Engineer: The target is an antibiotic biosynthesis monooxygenase from Solirubrobacterales.

Its sequence is: MAGVVQLPWYATGFRGDDLEAALQQIAPISLRYGAGRYEVFRGREDRYKFLMSIEFDSHADWEAYWFGEEFTDMRASTSSWYQVPLLYTWSDLVAVGELRAPEAGAEPAAAGGNGTERGDIV

The starting minibinder, 92 residues long, is: NDNEELSEEEKQKLLAEVEIILREHLLKYGDDITQEQFEEIVSTFLKFASKMKQADQIKILLKILLRYIKDNSPEDVVEYTKGLAIEFDRQQ

Folding the sequences together gives this model.
């Protein structure tokens, strides 16, 4: 069953930028394990605080990623950069949305034979 | 390939190997470690590792702890080992 993993991280002293870089490298690897989307946030007021949020098709896919070679190597090689325990939650995605940047009321006019164009209606 | 659950015999053999590795690593890198800290780290790790069912999970956590030991004070290693135990207990 599809869901979202949310995993908070907290960097150790002076390791905020290091942890950011490590998370930037490991998060895209989740896509190889069946994740549909990943996001990593860093706190604006507490620069040591991070939240990793990843959509997976199943909890088993998250576990394969978590215990996979890449993530285990990352956690081992950077083990002094973050605080433990690393405690994730597994949640239903109950709502999502984005502002689609439509062509302001874009209508069929976009069809005007511009052949190759890209569906970006904005 | 080690996602299968360990038999009790296999687990005890693995835990014995893990204990040897962990003790040797602490002797090598645990400058200024007290006997109390040393035994606390070992016993804490083995206690929660004994609750694990898959060898790969035990080996992964050992790898992470061994790396932490190299770079951190014995006091911090004690707290880190407890954090790993909480992490495991909460995610069962």
């Amino acid at each position: 069953m599809a869901g979202v993993v949310q995993l908070p991280w907290y960097a150790t002293g002076f390791r905020g930028d290091d942890l950011e870089a490590a998370l930037q490298q490991i998060a895209p690897i989740s896509l190889r394990y069946g994740a549909g989307r990943y996001e990593v946030f860093r706190g604006r007021e507490d620069r040591y605080k991070f939240l990793m949020s990843i959509e997976f098709d199943s909890h088993a896919d998250w576990e394969a990623y978590w215990f996979g070679e890449e993530f285990t190597d990352m956690r081992a090689s950077t083990s002094s950069w973050y605080q433990v325990p690393l405690l994730y939650t597994w949640s239903d995605l109950v709502a999502v949305g984005e502002l689609r940047a439509p062509e302001a009321g874009a209508e069929p006019a976009a069809a005007g034979g511009n052949g190759t164009e890209r569906g970006d209606i904005v | 390939n080690d996602n299968e659950e360990l038999s009790e015999e296999e687990k005890q053999k693995l835990l014995a190997e893990v204990e040897i590795i962990l003790r040797e690593h602490l002797l090598k890198y645990g400058d200024d470690i007290t006997q109390e800290q040393f035994e606390e780290i070992v016993s804490t790790f083995l206690k929660f590792a004994s609750k694990m069912k898959q060898a790969d999970q035990i080996k992964i956590l050992l790898k992470i702890l061994l790396r932490y030991i190299k770079d951190n004070s014995p006091e911090d290693v004690v707290e880190y080992t407890k954090g790993l135990a909480i992490e495991f207990d909460r995610q069962q």

Where do they meet?

Analyst: On a helical stretch of the target that includes F67, T72, D73 and A76, and on loop residues from S79 to Y88. Binder helix 3 mainly faces the helical stretch, and helix 4 faces the loop. All structures and binding effects here are predicted, not measured.

Engineer: Take two binder replacements, Q to L at position 57 and E to D at position 87. Do they improve predicted recognition of the target?

Analyst: No, predicted recognition worsens greatly. Binder Q57 originally rests against target F67, while binder E87 lies against target P85 and L86 and hydrogen-bonds to the L86 backbone. The shorter aspartate may not reach that backbone, but the variant has no reliable pose to check.

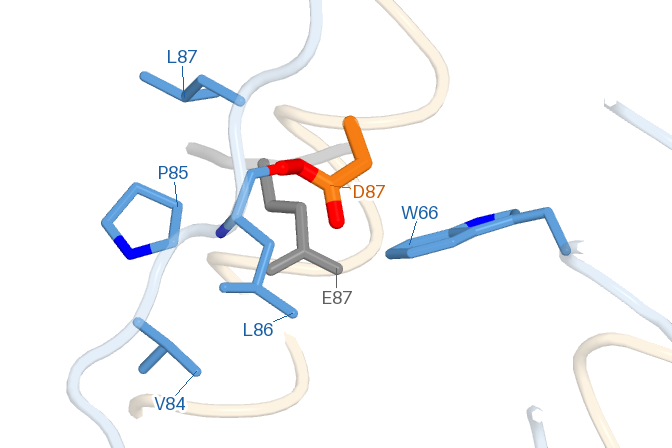
E to D at position 87 near target P85 and L86, with the old side chain gray, the new one orange and target residues blue. Dashes in these pictures mark polar contacts in a single prediction; the description keeps to bonds found in a majority of the models.

Engineer: With K to F at position 63 and D to Y at position 71, is the variant a stronger or weaker predicted binder than the start?

Analyst: Much weaker in prediction, with no dependable placement. Binder K63 forms a salt bridge with target D73, which phenylalanine cannot do. Binder D71 has no stable target contact, so the lost charge pair is the likelier cause.

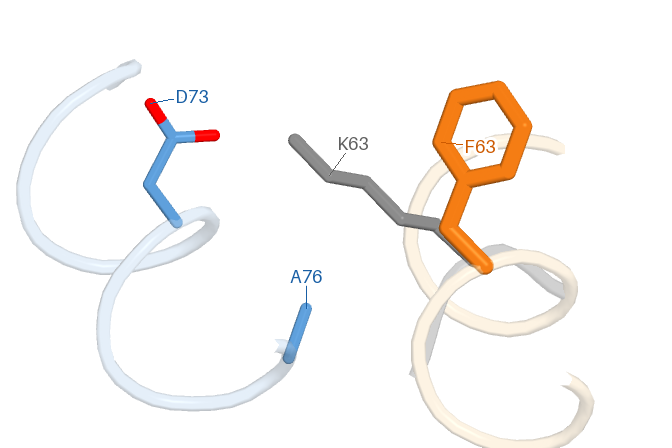
K to F at position 63, overlaid on the earlier pose beside target D73 and A76.

Engineer: Would a variant with Y to L at position 68 and G to W at position 83 be expected to bind less well?

Analyst: Yes, far less well, and its modelled position is uncertain. Binder Y68 lies against target S79 and S80, while binder G83 just grazes target V84 and P85. Tryptophan may crowd that loop, though the lost ring at 68 could also matter.

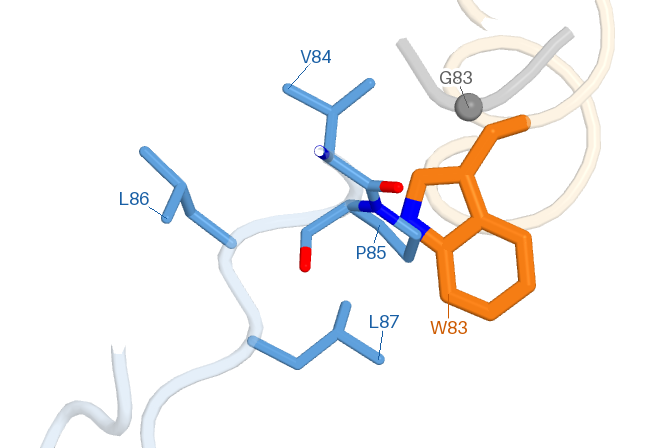
G to W at position 83, overlaid on the earlier pose beside target V84 and P85.

Engineer: Does R to A at position 67, with E to R at position 87, sacrifice predicted strength?

Analyst: Yes, predicted strength falls sharply, and no convincing pose remains. Alanine shortens a side chain that touches target A76 and S77. Arginine reverses the charge at 87 and probably cannot reproduce glutamate's bond to the target backbone.

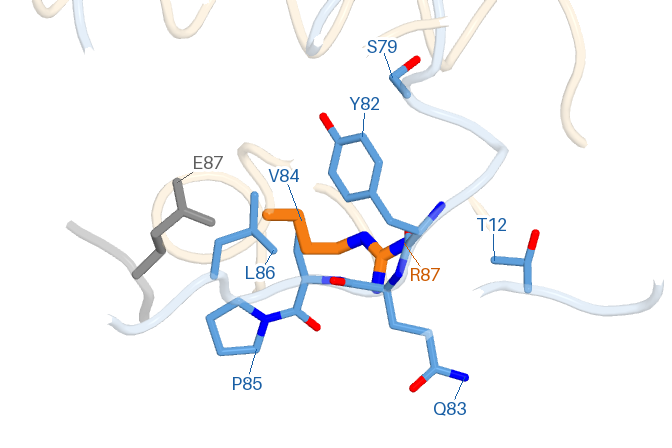
E to R at position 87, overlaid on the earlier pose beside target V84, P85 and L86.

Engineer: Do Q to K at position 57 and Y to N at position 80 confer better predicted recognition?

Analyst: No, it is predicted to be far worse, with an unresolved pose. Binder Y80 contacts target V84 and hydrogen-bonds to target Y82. Small, polar asparagine would plausibly cover the valine poorly, although the lysine's effect is not separated here.

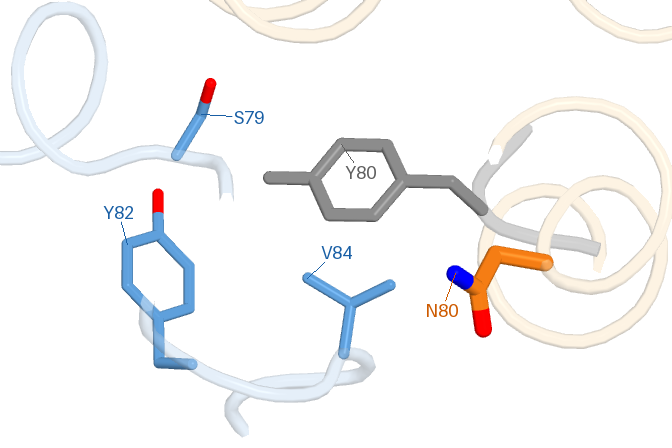
Y to N at position 80, overlaid on the earlier pose beside target Y82 and V84.

Engineer: Does I to S at position 60 make a stronger or weaker predicted binder?

Analyst: A much stronger one in prediction, and it becomes the current lead. Serine keeps isoleucine's contacts with target F67 and T72 and adds a hydrogen bond to T72. Binder L61 now reaches target F67, and binder K63 reaches target T72. The small hydroxyl side chain seems to give the threonine a polar partner while letting the helices settle together.

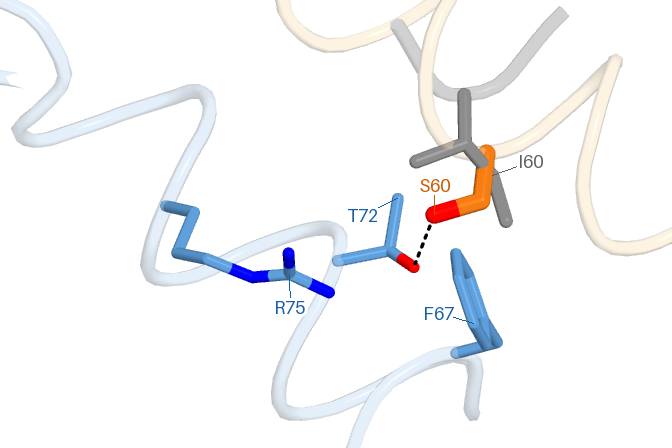
I to S at position 60, with target F67, T72 and R75.

Engineer: With R to L at position 67 and G to K at position 83, would the variant be expected to bind less well than the current lead?

Analyst: Yes, predicted binding is far poorer. Leucine keeps the contact with target A76, and lysine presses on target V84 and P85, which glycine only brushes. However, binder Y68 loses target S79 and S80, and binder Y80 loses target S79. Bulk at 83 may push the binder off the loop, so a new contact need not be a gain.

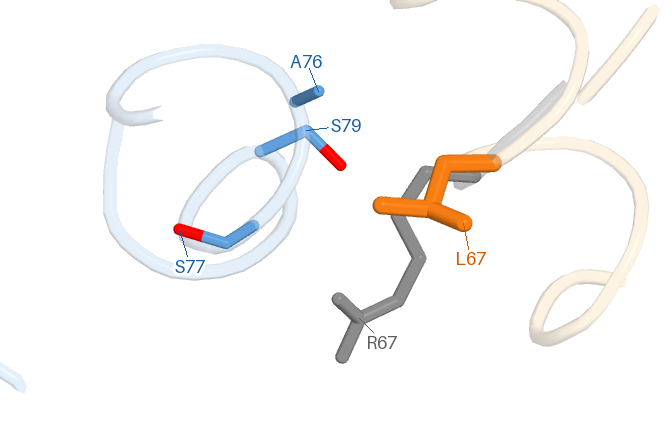
R to L at position 67, with target A76, S77 and S79.

Engineer: Do I to W at position 64 and Q to F at position 91 cost predicted strength?

Analyst: Yes, the computed loss is large, with no trustworthy pose. Binder I64 sits against target R75 and A76, where tryptophan may not fit. Phenylalanine also lacks the amide through which binder Q91 hydrogen-bonds to target Y88. Either could be responsible.

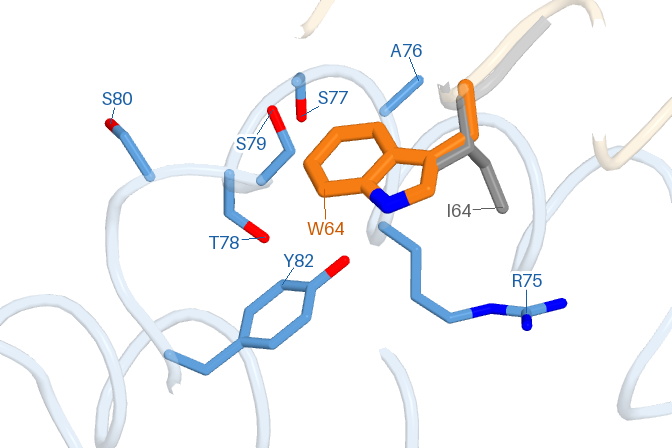
I to W at position 64, overlaid on the earlier pose beside target R75 and A76.

Engineer: Does R to H at position 67, with Y to F at position 80, improve predicted recognition?

Analyst: Yes, predicted recognition improves, and both join the current lead. Histidine still touches target A76. Phenylalanine stays against target S79 and V84 but gives up the hydrogen bond to target Y82, which therefore seems dispensable. The contacts do not explain the gain or show which replacement supplies it.

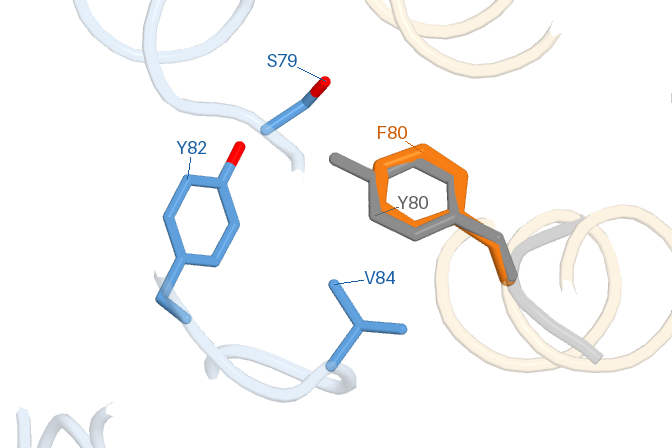
Y to F at position 80, with target S79, Y82 and V84.

Engineer: Is predicted binding stronger or weaker with Y to Q at position 68 and E to M at position 87?

Analyst: Far weaker in prediction, without a credible placement. Glutamine removes the ring beside target S79 and S80. Methionine roughly matches glutamate's length but lacks its carboxylate, suggesting that reach alone does not satisfy the target L86 backbone.

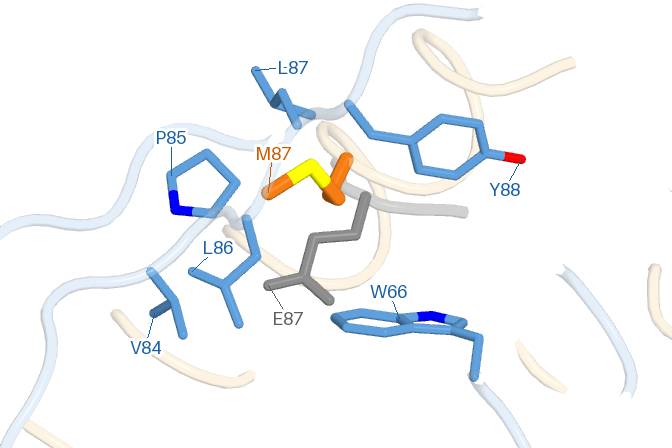
E to M at position 87, overlaid on the earlier pose beside target P85 and L86.

Engineer: Would F to V at position 80 and E to H at position 87 leave the modelled variant binding less well?

Analyst: Yes, much less well, and the predicted pose is unreliable. Valine offers less surface to target S79 and V84, while histidine may be poorly shaped to bond with the target L86 backbone. Both could loosen the hold on the loop.

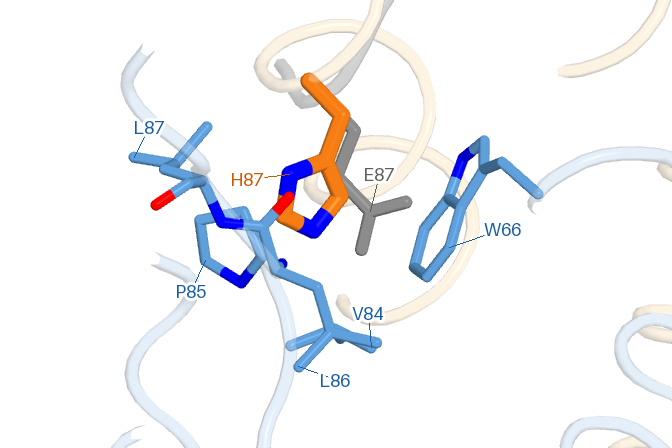
E to H at position 87, overlaid on the earlier pose beside target P85 and L86.

Engineer: Do E to L at position 87 and R to E at position 90 sacrifice predicted strength?

Analyst: Yes, predicted strength drops steeply. Position 87 lets go of target P85 and L86, position 90 lets go of target L87, and neither finds a lasting partner. Binder F88 instead meets target F67, suggesting that helix 4 shifts away from the loop.

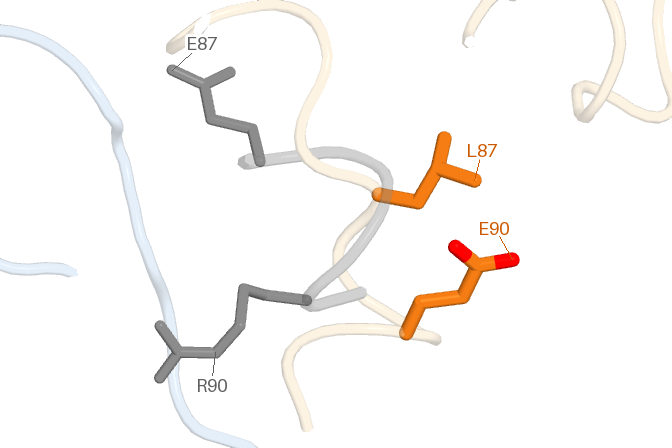
E to L at position 87 and R to E at position 90, with the old binder overlaid on the new pose and no target residue near enough to draw.

Engineer: Do Q to K at position 57 and Y to F at position 68 improve predicted recognition?

Analyst: No, predicted recognition is essentially unaffected, so the current lead stays. Lysine keeps the contact with target F67 and adds a salt bridge to target E63, with no net benefit. Phenylalanine still lies against target S79 and S80, so the tyrosine hydroxyl appears unnecessary for that contact.

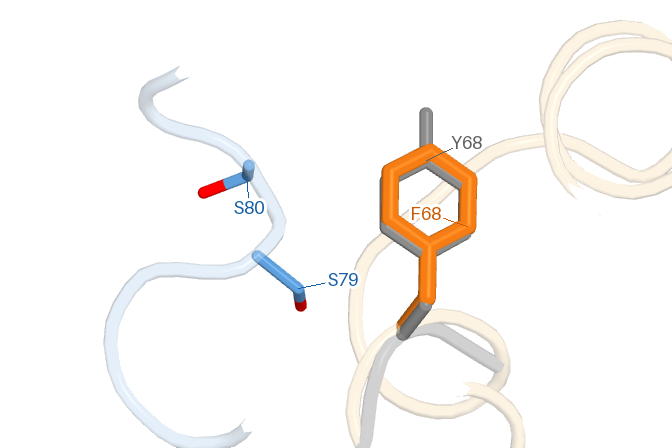
Y to F at position 68, with target S79 and S80.

Engineer: With Y to S at position 68 and Q to M at position 91, is predicted binding stronger or weaker?

Analyst: Neither, it is computed about on par, and the pair is not kept. Serine only skims target S79, though binder N72 now engages target S79 and S80. Methionine loses the hydrogen bond to target Y88 but nestles among target W62, E63, W66, F67 and Y88. Binder I64 gains target T72, while binder R90 loses target L87. These gains and losses may cancel.

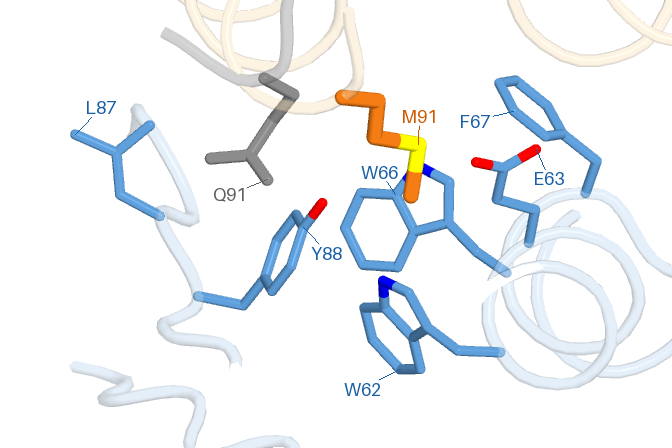
Q to M at position 91, with target W62, W66, F67 and Y88.

Engineer: Would a variant with Q to E at position 57 and F to V at position 80 be expected to bind less well?

Analyst: Yes, far less well, with no settled pose predicted. Glutamate would put a negative charge beside target F67 and near target E63, while valine removes the ring covering target V84. Either repulsion or lost packing could explain it.

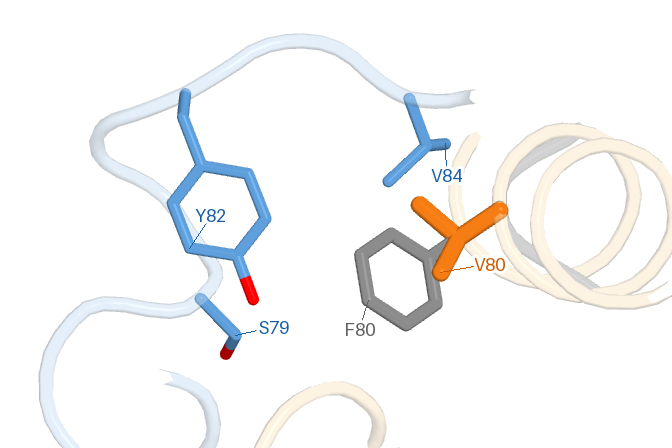
F to V at position 80, overlaid on the earlier pose beside target S79, Y82 and V84.

Engineer: Does R to K at position 90 cost predicted strength?

Analyst: No, predicted strength is preserved, though the current lead keeps arginine. Both side chains rest on target L87, probably through their long hydrocarbon stems.

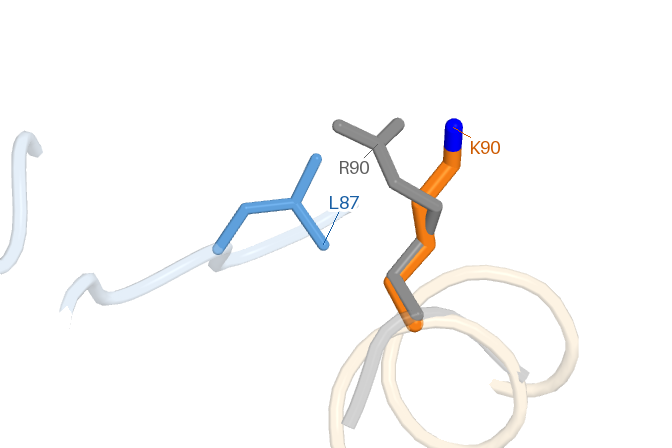
R to K at position 90, with target L87.

Engineer: Does I to L at position 86 confer better predicted recognition?

Analyst: No, it is predicted to be about the same, and isoleucine stays. Both contact target P85, whose nonpolar ring apparently accepts either branching pattern.

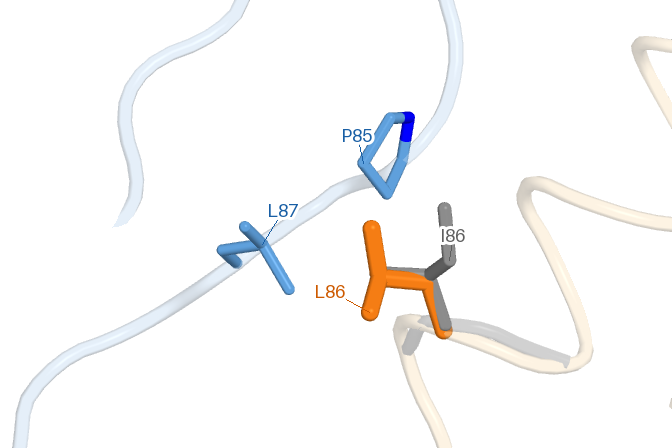
I to L at position 86, with target P85 and L87.

Engineer: Do D to V at position 56 and Q to N at position 91 give a stronger or weaker predicted binder?

Analyst: A stronger one in prediction, and both enter the current lead. Aspartate has no consistent target contact, whereas valine sets a nonpolar surface against target F67. Glutamine touches and hydrogen-bonds to target Y88, while the shorter asparagine bonds to the backbone of target L86 and Y88 and contacts L87 and Y88. Either replacement could drive the gain, which comes despite binder L61 leaving target F67 and binder F80 leaving target S79.

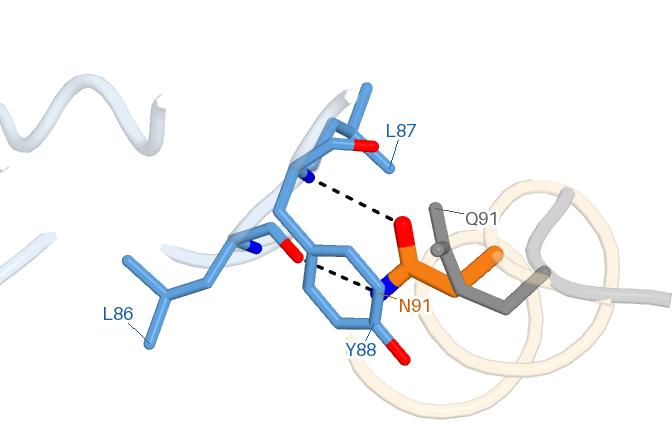
Q to N at position 91, with target L86, L87 and Y88.

Engineer: Would Q to M at position 57 and F to A at position 80 leave the modelled variant binding less well?

Analyst: Yes, predicted binding is weaker, so neither is kept. Methionine maintains the contact with target F67, but alanine scarcely reaches target V84, and binder Y68 loses target S80. The missing ring is the likelier cause.

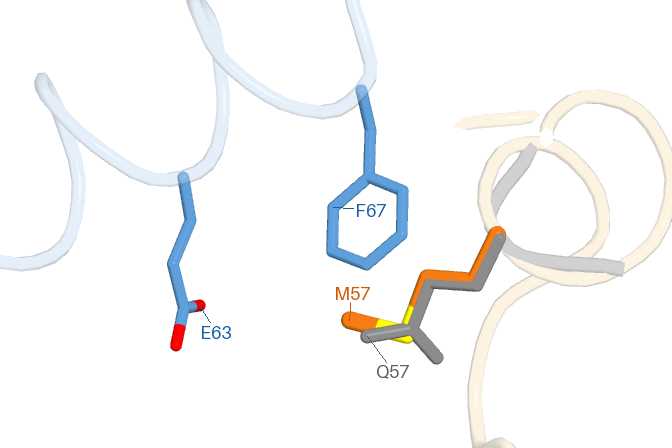
Q to M at position 57, with target E63 and F67.

Engineer: Which design ranks best overall?

Analyst: The one combining D to V at position 56, I to S at position 60, R to H at position 67, Y to F at position 80 and Q to N at position 91. It is predicted to bind far better than the start, with a confidently modelled interface.

Its sequence is: NDNEELSEEEKQKLLAEVEIILREHLLKYGDDITQEQFEEIVSTFLKFASKMKQAVQIKSLLKILLHYIKDNSPEDVVEFTKGLAIEFDRNQ

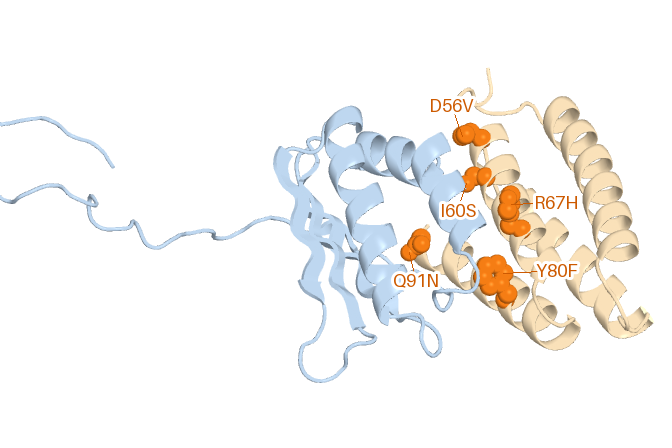
The final complex, with the target pale blue, the binder pale orange and side chains that differ from the start as orange spheres.

Engineer: What does this target want from a binder?

Analyst: On binder helix 3, the predictions favor a small hydrogen-bonding side chain at 60 facing target T72, the only gain traced to a single replacement. Around it, the best design has V56 and Q57 against target F67, a positive K63 opposite target D73, and I64 and H67 over target A76. A ring at 68 suits target S79 and S80, though serine is tolerated alongside methionine at 91.

On helix 4, they favor an aromatic ring at 80 over target V84, with glutamate at 87 and asparagine at 91 bonding to the target loop's backbone. Isoleucine or leucine serves at 86, and arginine or lysine at 90.

They argue against replacing binder E87 or K63, removing the ring at 80, adding bulk at 83 or putting tryptophan at 64. Each of those cautions rests on paired replacements, with the most consistent evidence at 87 and 80.